The target is the putative transcription factor YdeB from Bacillus subtilis.

Target sequence: MFQIGDNIVYPMHGAGIIEAIEEKEFLEEKQQYYVIRMSISNMTVMIPTSKILSSNIRPVTDILALKHIMHIFQHGESDRLLPWKQRYKINTDKIKTGEIQEGAEVVRDLMRMKKEKALNASEKKMLDNAYEFLISELEVIKGITEKQIKSFG

Starting nanobody, numbered sequentially along its chain: QVQLVESGGALVQPGGSLRLSCAASGFTVHGNSMRWYRQAPGKEREWVATILRKQHFKAYEDSVKGRFTISRDDARNTVYLQMNSLKPEDTAVYYCAKYPFKGNFFDSTLSWGQGTQVTVSS

Here is the predicted structure of the unmutated complex.
């Protein structure tokens, strides 16, 4: 259950904020909606409060979890010896989870390959988008410092 | 509709400085993430810098950190790239880009400008 001002993540759409809870009438039935401002797209999304649990919308990561995610980003090992199509599918599946750890792993692995000039056009596009999504969540974590955000870059 | 027009590209000597501008129309740069990319001859376009919607966060590609600064002027609806200590390797067409406002992760397509040529040679 979210409140106005809560930061959330909508998988594959990025971080957003609950701007309002509004009541609307549809087919003579009144229903409450979360009104969410998505930070990357700057779009407003309305989600019925009755559907929030099934939507996979989650709170943004808290500061306590961030240390573990930073460790995975900095020290985790990349898989080797995979053909690019298998690698692309694995990264696609990670992104679809909407989990910050999975997204951080995608960014980490693609950045390492970029330094070796080994990315194709699809992977460069994926890196650009994955980085933007990661940063969009990090920037709204309560208590986060600019130094911590920069450690992912 | 959405347009991005880059300008300020020039021929400069190594060690020189240059400021690129990206004039935006059809949307406001305020509240949007804006990026610079570059494309060297015979190479693919690569990311250079990002300024996020929150003005205090900027990110840079490793080879330009400390030399390039991205900024924006909301009143002029313009994004800038200040380039200092230019090297021959910085020779490229530089593009301004807007992150898509209708982004689902897999359906997002960046909006690009036409580019401005920067040449660094003695």
């Amino acid at each position: 259950m979210f409140q106005i001002g809560d930061n959330i993540v909508y998988p594959m759409h990025g971080a957003g904020i609950i701007e309002a809870i509004e009541e609307k009438e549809f087919l003579e039935e009144k229903q409450q909606y979360y009104v969410i401002r998505m930070s990357i797209s700057n779009m407003t999304v309305m989600i019925p409060t009755s559907k929030i649990l099934s939507s996979n919308i989650r709170p943004v990561t808290d500061i306590l979890a961030l240390k573990h995610i930073m460790h995975i980003f900095q020290h985790g090992e990349s898989d080797r010896l995979l053909p690019w199509k298998q690698r692309y599918k694995i990264n696609t599946d990670k992104i679809k989870t909407g989990e910050i750890q999975e997204g951080a792993e995608v960014v980490r692995d693609l950045m390492r390959m970029k330094k070796e000039k080994a990315l194709n056009a699809s992977e460069k596009k994926m890196l650009d988008n994955a980085y933007e999504f990661l940063i969009s969540e990090l920037e709204v974590i309560k208590g986060i410092t600019e130094k911590q955000i920069k450690s992912f870059g | 509709q959405v347009q991005l027009v880059e300008s300020g590209g020039a021929l400069v000597q190594p060690g020189g400085s240059l400021r690129l501008s990206c004039a935006a129309s059809g949307f406001t740069v305020h509240g949007n993430s804006m990026r610079w990319y570059r494309q060297a001859p015979g190479k693919e376009r690569e990311w250079v810098a990002t300024i996020l919607r929150k003005q205090h966060f900027k990110a840079y590609e490793d080879s330009v950190k400390g030399r390039f600064t991205i900024s924006r002027d909301d009143a002029r609806n313009t994004v800038y790239l200040q380039m200092n200590s230019l090297k021959p390797e910085d020779t490229a067409v530089y593009y301004c880009a807007k992150y898509p406002f209708k982004g689902n992760f897999f359906d997002s397509t960046l909006s690009w400008g036409q580019g401005t040529q920067v040449t660094v040679s003695s």

Every structure and binding outcome here comes from computation, and none is measured.

## Design 1

Q: Does the nanobody with Y99->R and S108->G outperform the starting design at binding?

A: No, it is predicted to underperform. Neither version has a reliable modelled position on the target, so contacts cannot explain these CDR3 mutations. The start remains the running best.

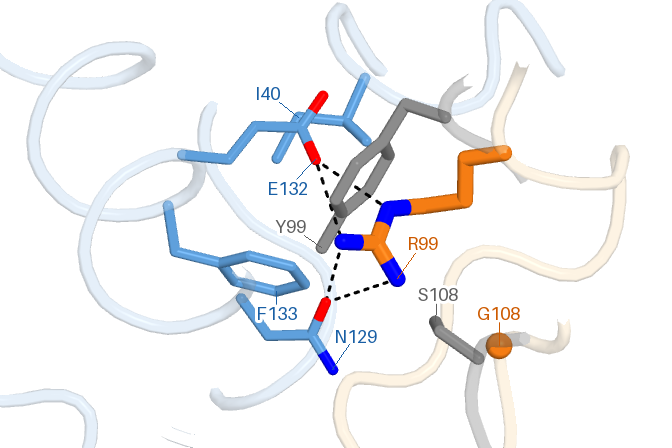
Y99->R and S108->G, with old side chains gray, new ones orange, and target I40, N129, E132 and F133 blue. Throughout, dashed lines are the polar contacts of just the one model drawn; the description keeps to bonds found in a majority of the models.

## Design 2

Q: True or false: P100->S with K102->G makes the nanobody a weaker binder.

A: False, predicted binding becomes far stronger, and both mutations carry forward. The nanobody now settles on the target, although neither new CDR3 residue makes a lasting contact. Replacing a rigid proline and adding a flexible glycine may let the loop position their neighbours, but neither mutation can be credited alone.

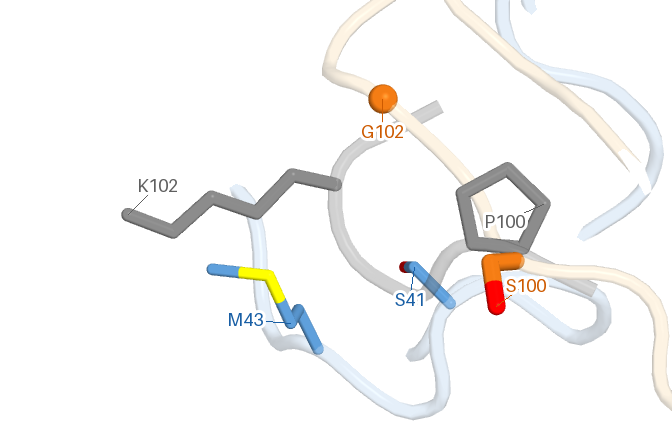
P100->S and K102->G, with target S41 and M43.

## Design 3

Q: Does S33->K compromise binding relative to the running best?

A: Yes, severely, by prediction. S33 in CDR1 hydrogen-bonds to target E132, and with lysine no dependable complex emerges. A positive charge might seem to suit glutamate, but the long side chain probably lacks room. S33 stays.

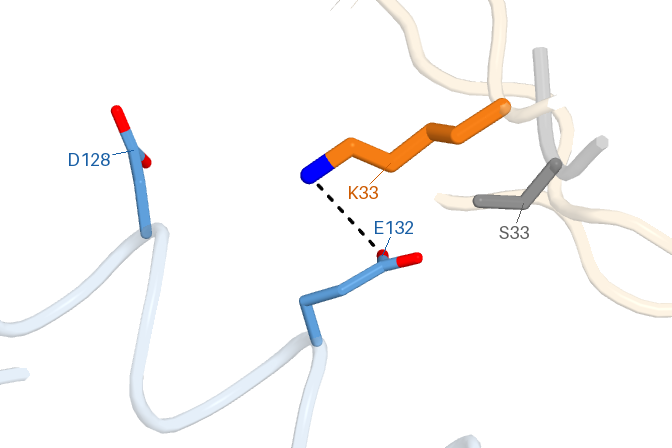
S33->K, with target D128 and E132.

## Design 4

Q: What consequence do H56->D and Y99->R have for binding?

A: Predicted binding is essentially unchanged, and neither is kept. Binder position 56 has no consistent partner before or after. Y99 lies against target I40, N129, E132 and F133; arginine trades this packing for a salt bridge to target D128, keeping the hydrogen bond to N129. With added contacts elsewhere, including binder W47 against target K114, gains and losses may cancel.

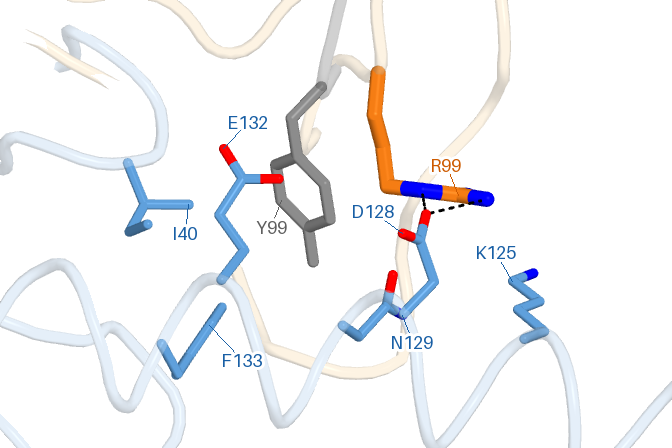
Y99->R, with target I40, D128, N129, E132 and F133.

## Design 5

Q: Would you estimate that K58->T improves, impairs or maintains binding?

A: It likely maintains predicted binding. K58 in CDR2 makes a backbone hydrogen bond to target E146, whereas threonine only grazes target K150. Binder F57 gains packing on target Y131, while binder R53 loses its salt bridge to target E132. The lysine side chain seems dispensable, but without a gain K58 stays.

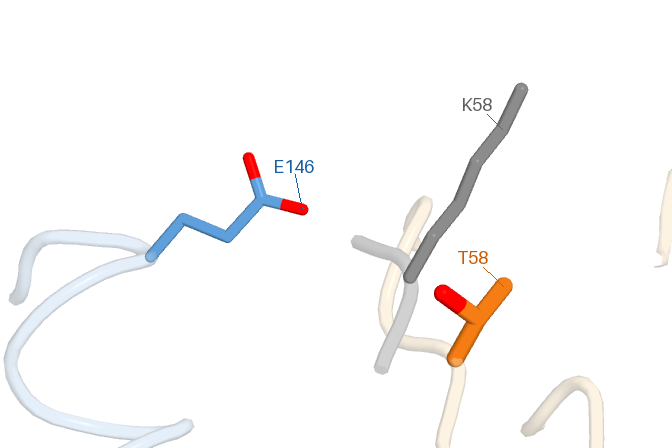
K58->T, with target E146.

## Design 6

Q: Does binding rise after F106->L?

A: No, computed binding falls sharply. F106 in CDR3 rests against target M12, T92 and K96, with a backbone hydrogen bond to target K125. The leucine variant cannot be placed reliably, suggesting that a smaller, branched side chain stands in poorly for the broad ring. F106 stays.

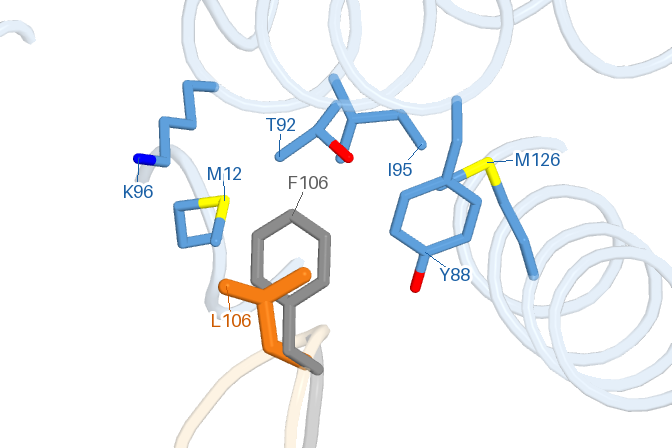
F106->L, with target M12, Y88, T92, I95, K96 and M126.

## Design 7

Q: Does the variant with K54->L and Y99->R outperform the running best?

A: No, it underperforms in the prediction and is dropped. Binder position 54 moves from target E139 to I149. R99 forms salt bridges to target D128 and E132 but gives up tyrosine's packing, and binder R53 loses its own bridge to E132. The arginines may compete, or removing lysine near an acid may cost; this pair cannot tell us which.

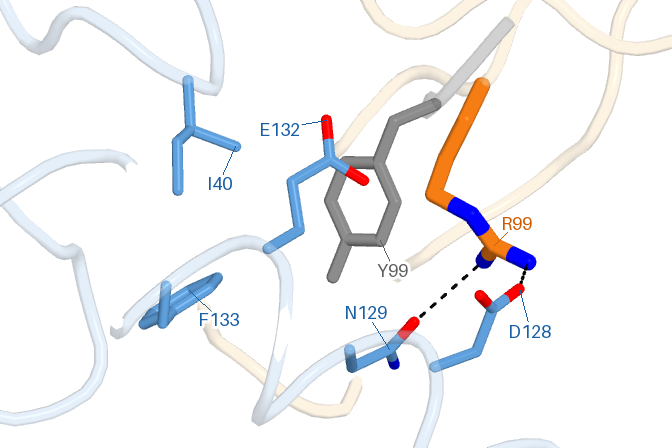
Y99->R, with target I40, D128, N129, E132 and F133.

## Design 8

Q: True or false: R35->K with Y99->W weakens binding.

A: True, modelled binding becomes far weaker, with no trustworthy arrangement of the complex. Binder R35 and Y99 both engage target E132, the arginine through a salt bridge. Lysine may miss arginine's geometry, or tryptophan may crowd the site. Neither is kept.

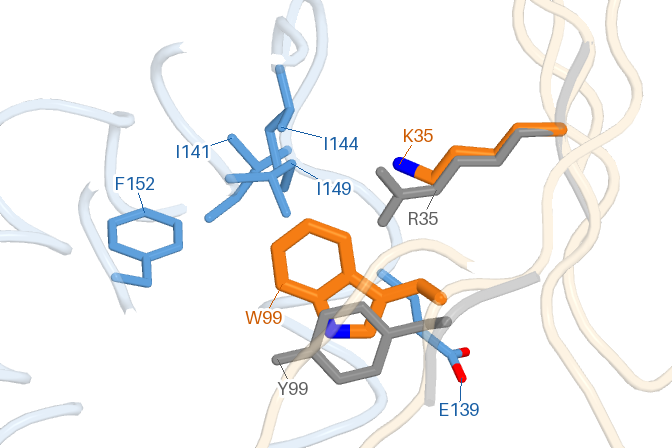
Y99->W and R35->K, with the old binder overlaid on the new pose and target E139, I141, I144, I149 and F152.

## Design 9

Q: Does F57->T compromise binding relative to the running best?

A: No, it is expected to match it. F57 in CDR2 lies against target E146 and I149; threonine instead meets target I135 and hydrogen-bonds to E139. That bond and a new salt bridge from binder E61 to target K114 may offset the missing ring. F57 stays.

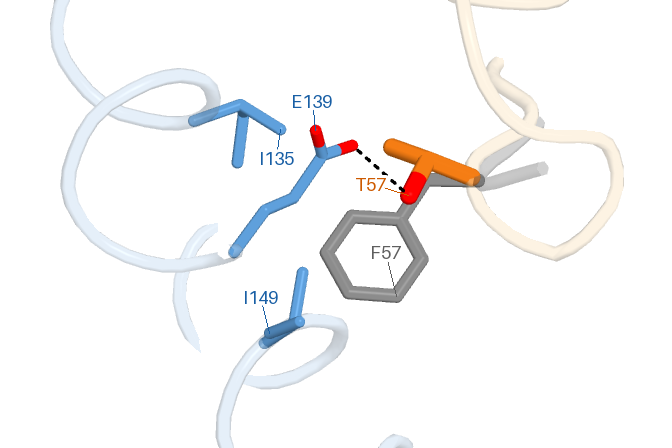
F57->T, with the old binder overlaid on the new pose and target I135, E139 and I149.

## Design 10

Q: What consequence does L52->F have for binding?

A: Predicted binding becomes stronger. In CDR2, leucine reaches only target I135, while phenylalanine spans Y131, E132 and I135 along a target helix. Wider coverage by the flat ring plausibly outweighs some packing lost at binder Y99 and F106. F52 joins the running best.

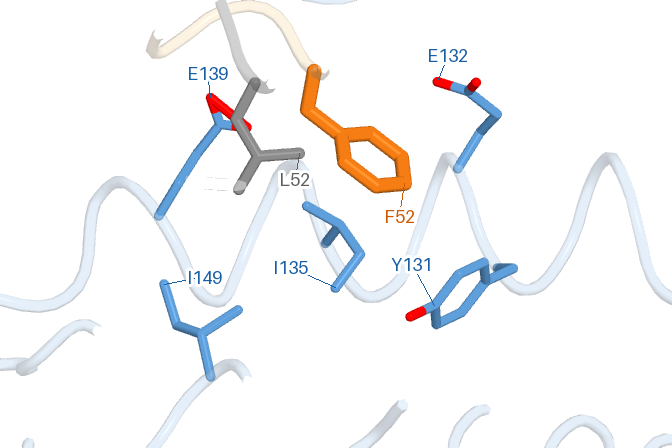
L52->F, with target Y131, E132, I135, E139 and I149.

## Design 11

Q: Would you estimate that F57->L improves, impairs or maintains binding?

A: It probably impairs predicted binding, though the result is uncertain. Leucine keeps contact with target I149 but loses E139 and E146, and binder Y99 loses its hydrogen bond to target N129. Leucine may fall short because it offers neither phenylalanine's breadth nor threonine's hydroxyl. F57 stays.

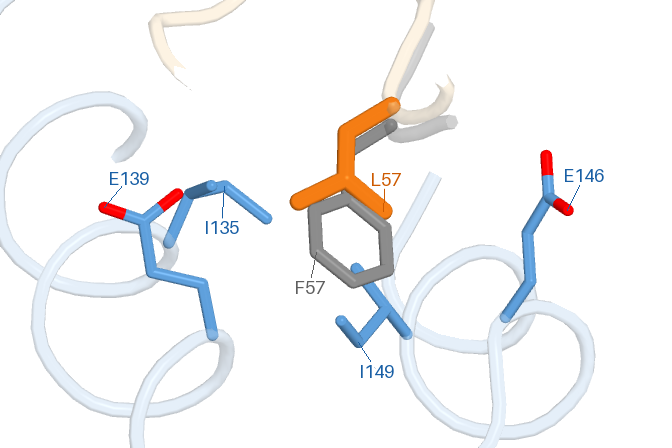
F57->L, with target I135, E139, E146 and I149.

## Design 12

Q: Does binding rise after S33->N and F101->V?

A: No, it is computed to fall steeply. The hydrogen bond from binder position 33 shifts from target E132 to E139. Valine keeps F101's contacts with target I40 and S41 but loses H13 and F133, and binder F52 slips off target Y131 and E132. Either mutation could be unseating the interface, and both are dropped.

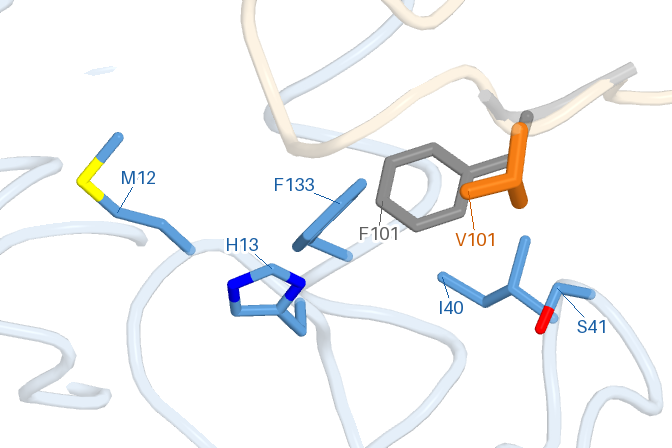
F101->V, with target M12, H13, I40, S41 and F133.

## Design 13

Q: Does the variant with R53->H and F106->L outperform the running best?

A: No, it is predicted to underperform badly, with no settled position on the target. In the running best, R53 forms a salt bridge with target E139, and F106 touches target M12. Histidine, shorter and mostly neutral, is unlikely to sustain that bridge, though this design alone cannot divide the blame. Neither is kept.

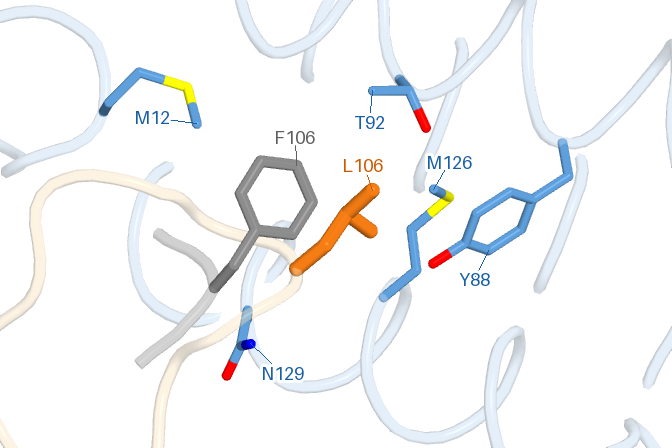
F106->L, with target M12, Y88, T92, M126 and N129.

## Design 14

Q: True or false: F106->L alone weakens the binder now that it carries F52.

A: True, predicted binding weakens, so F106 stays. Leucine still meets target M12, but binder R35 loses its salt bridge to target D128, and binder Y99 its hydrogen bond to target N129. The ring may help seat the wider interface. The milder loss here suggests that R53->H added harm in the previous design.

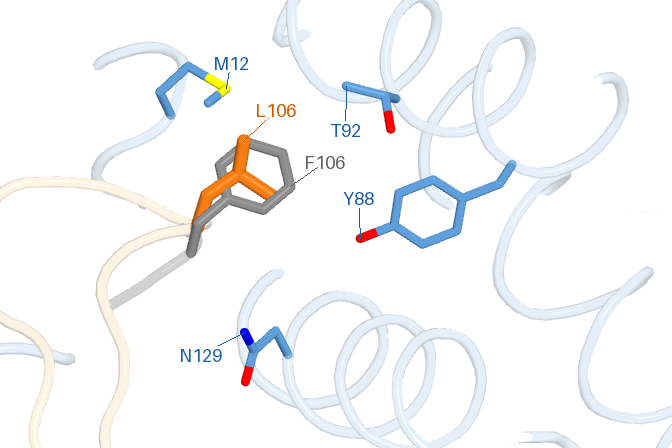
F106->L, with target M12, Y88, T92 and N129.

## Design 15

Q: Does H56->L compromise binding relative to the running best?

A: No, it is a predicted improvement, and L56 carries forward. Histidine rests against target E146, while leucine only brushes target E146 and I149, which hardly explains the gain. The benefit may be indirect: binder Y99 regains packing on target N129, and binder F106 its backbone hydrogen bond to target K125.

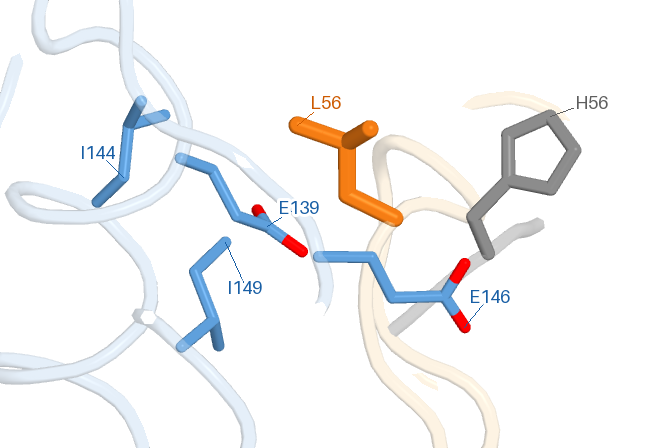
H56->L, with target E139, I144, E146 and I149.

## Design 16

Q: What consequence does F52->M have for binding?

A: Modelled binding becomes weaker. Methionine holds target E132 and I135 but, like the original leucine, misses Y131. Together these variants suggest that reaching the target's tyrosine with an aromatic ring matters. F52 stays.

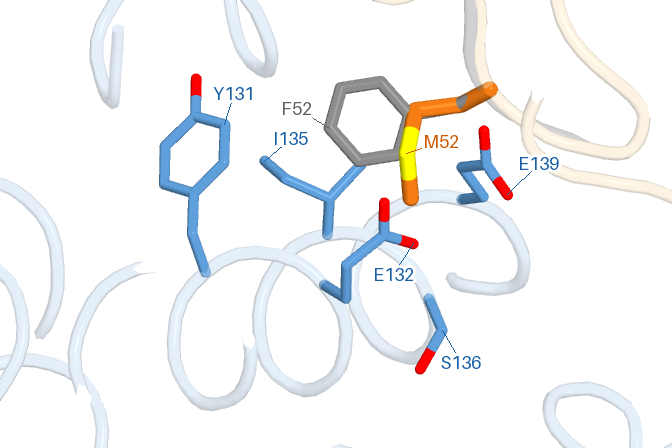
F52->M, with target Y131, E132, I135, S136 and E139.

## Design 17

Q: Would you estimate that Q55->G with Y99->L improves, impairs or maintains binding?

A: It improves predicted binding, and both are kept. Glycine skims target E139, where glutamine had no stable partner. L99 keeps contact with target E132 but gives up N129. Binder F101 gains target N129 and E132 while leaving H13. A smaller residue 99 may make room for that ring, or glycine may relax CDR2; their shares are unknown.

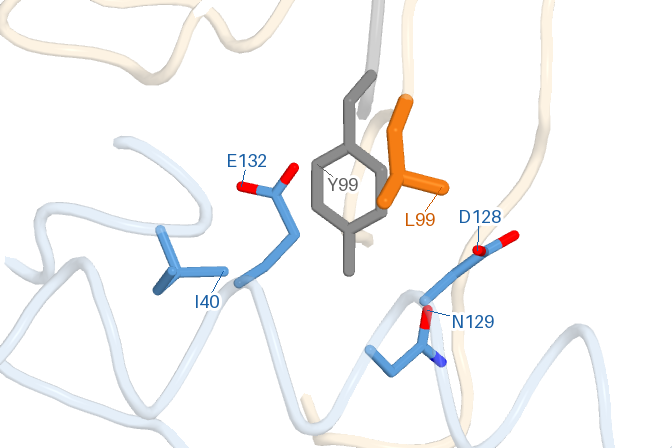
Y99->L, with target I40, D128, N129 and E132.

## What YdeB wants from a binder

Design 17 is the best overall, predicted to bind far better than the start through a confidently modelled interface. It carries L52->F, Q55->G, H56->L, Y99->L, P100->S and K102->G.

Final sequence: QVQLVESGGALVQPGGSLRLSCAASGFTVHGNSMRWYRQAPGKEREWVATIFRKGLFKAYEDSVKGRFTISRDDARNTVYLQMNSLKPEDTAVYYCAKLSFGGNFFDSTLSWGQGTQVTVSS

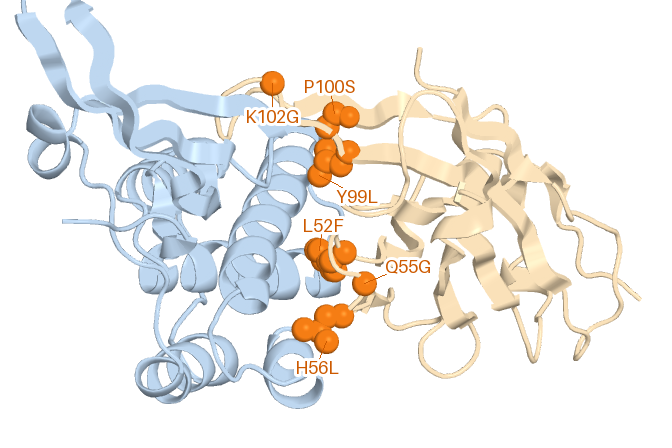
The final complex, with the target pale blue, the binder pale orange and side chains that differ from the start as orange spheres.

The predictions favor polar anchors with aromatic packing alongside. The binder's small S33 hydrogen-bonds to target E132, and its R35 bridges target D128 and E132. In CDR2, F52 covers target Y131 and I135, hydrophobic L56 and F57 meet target I149, and R53 hydrogen-bonds to the backbone of target I40. Framework acids E44 and D62 pair with target K124 and K115, respectively.

In CDR3, they favor small residues at 100 and 102 among large rings. Binder F101 lies against target I40 and F133, and binder F106 against target M12 and T92. Binder F105, never varied, contacts target M12, I95, M126 and F133. Leucine suits binder position 99, at least alongside G55.

The predictions disfavor lysine at binder position 33, leucine or methionine at 52, leucine at 106 and probably at 57, and histidine at 53 alongside L106. S33->N, R35->K, K54->L, Y99->W, F101->V and S108->G deserve caution, though each loses only within a pair. Extra salt bridges are no guarantee: R99 can form them, yet no design carrying it improves predicted binding.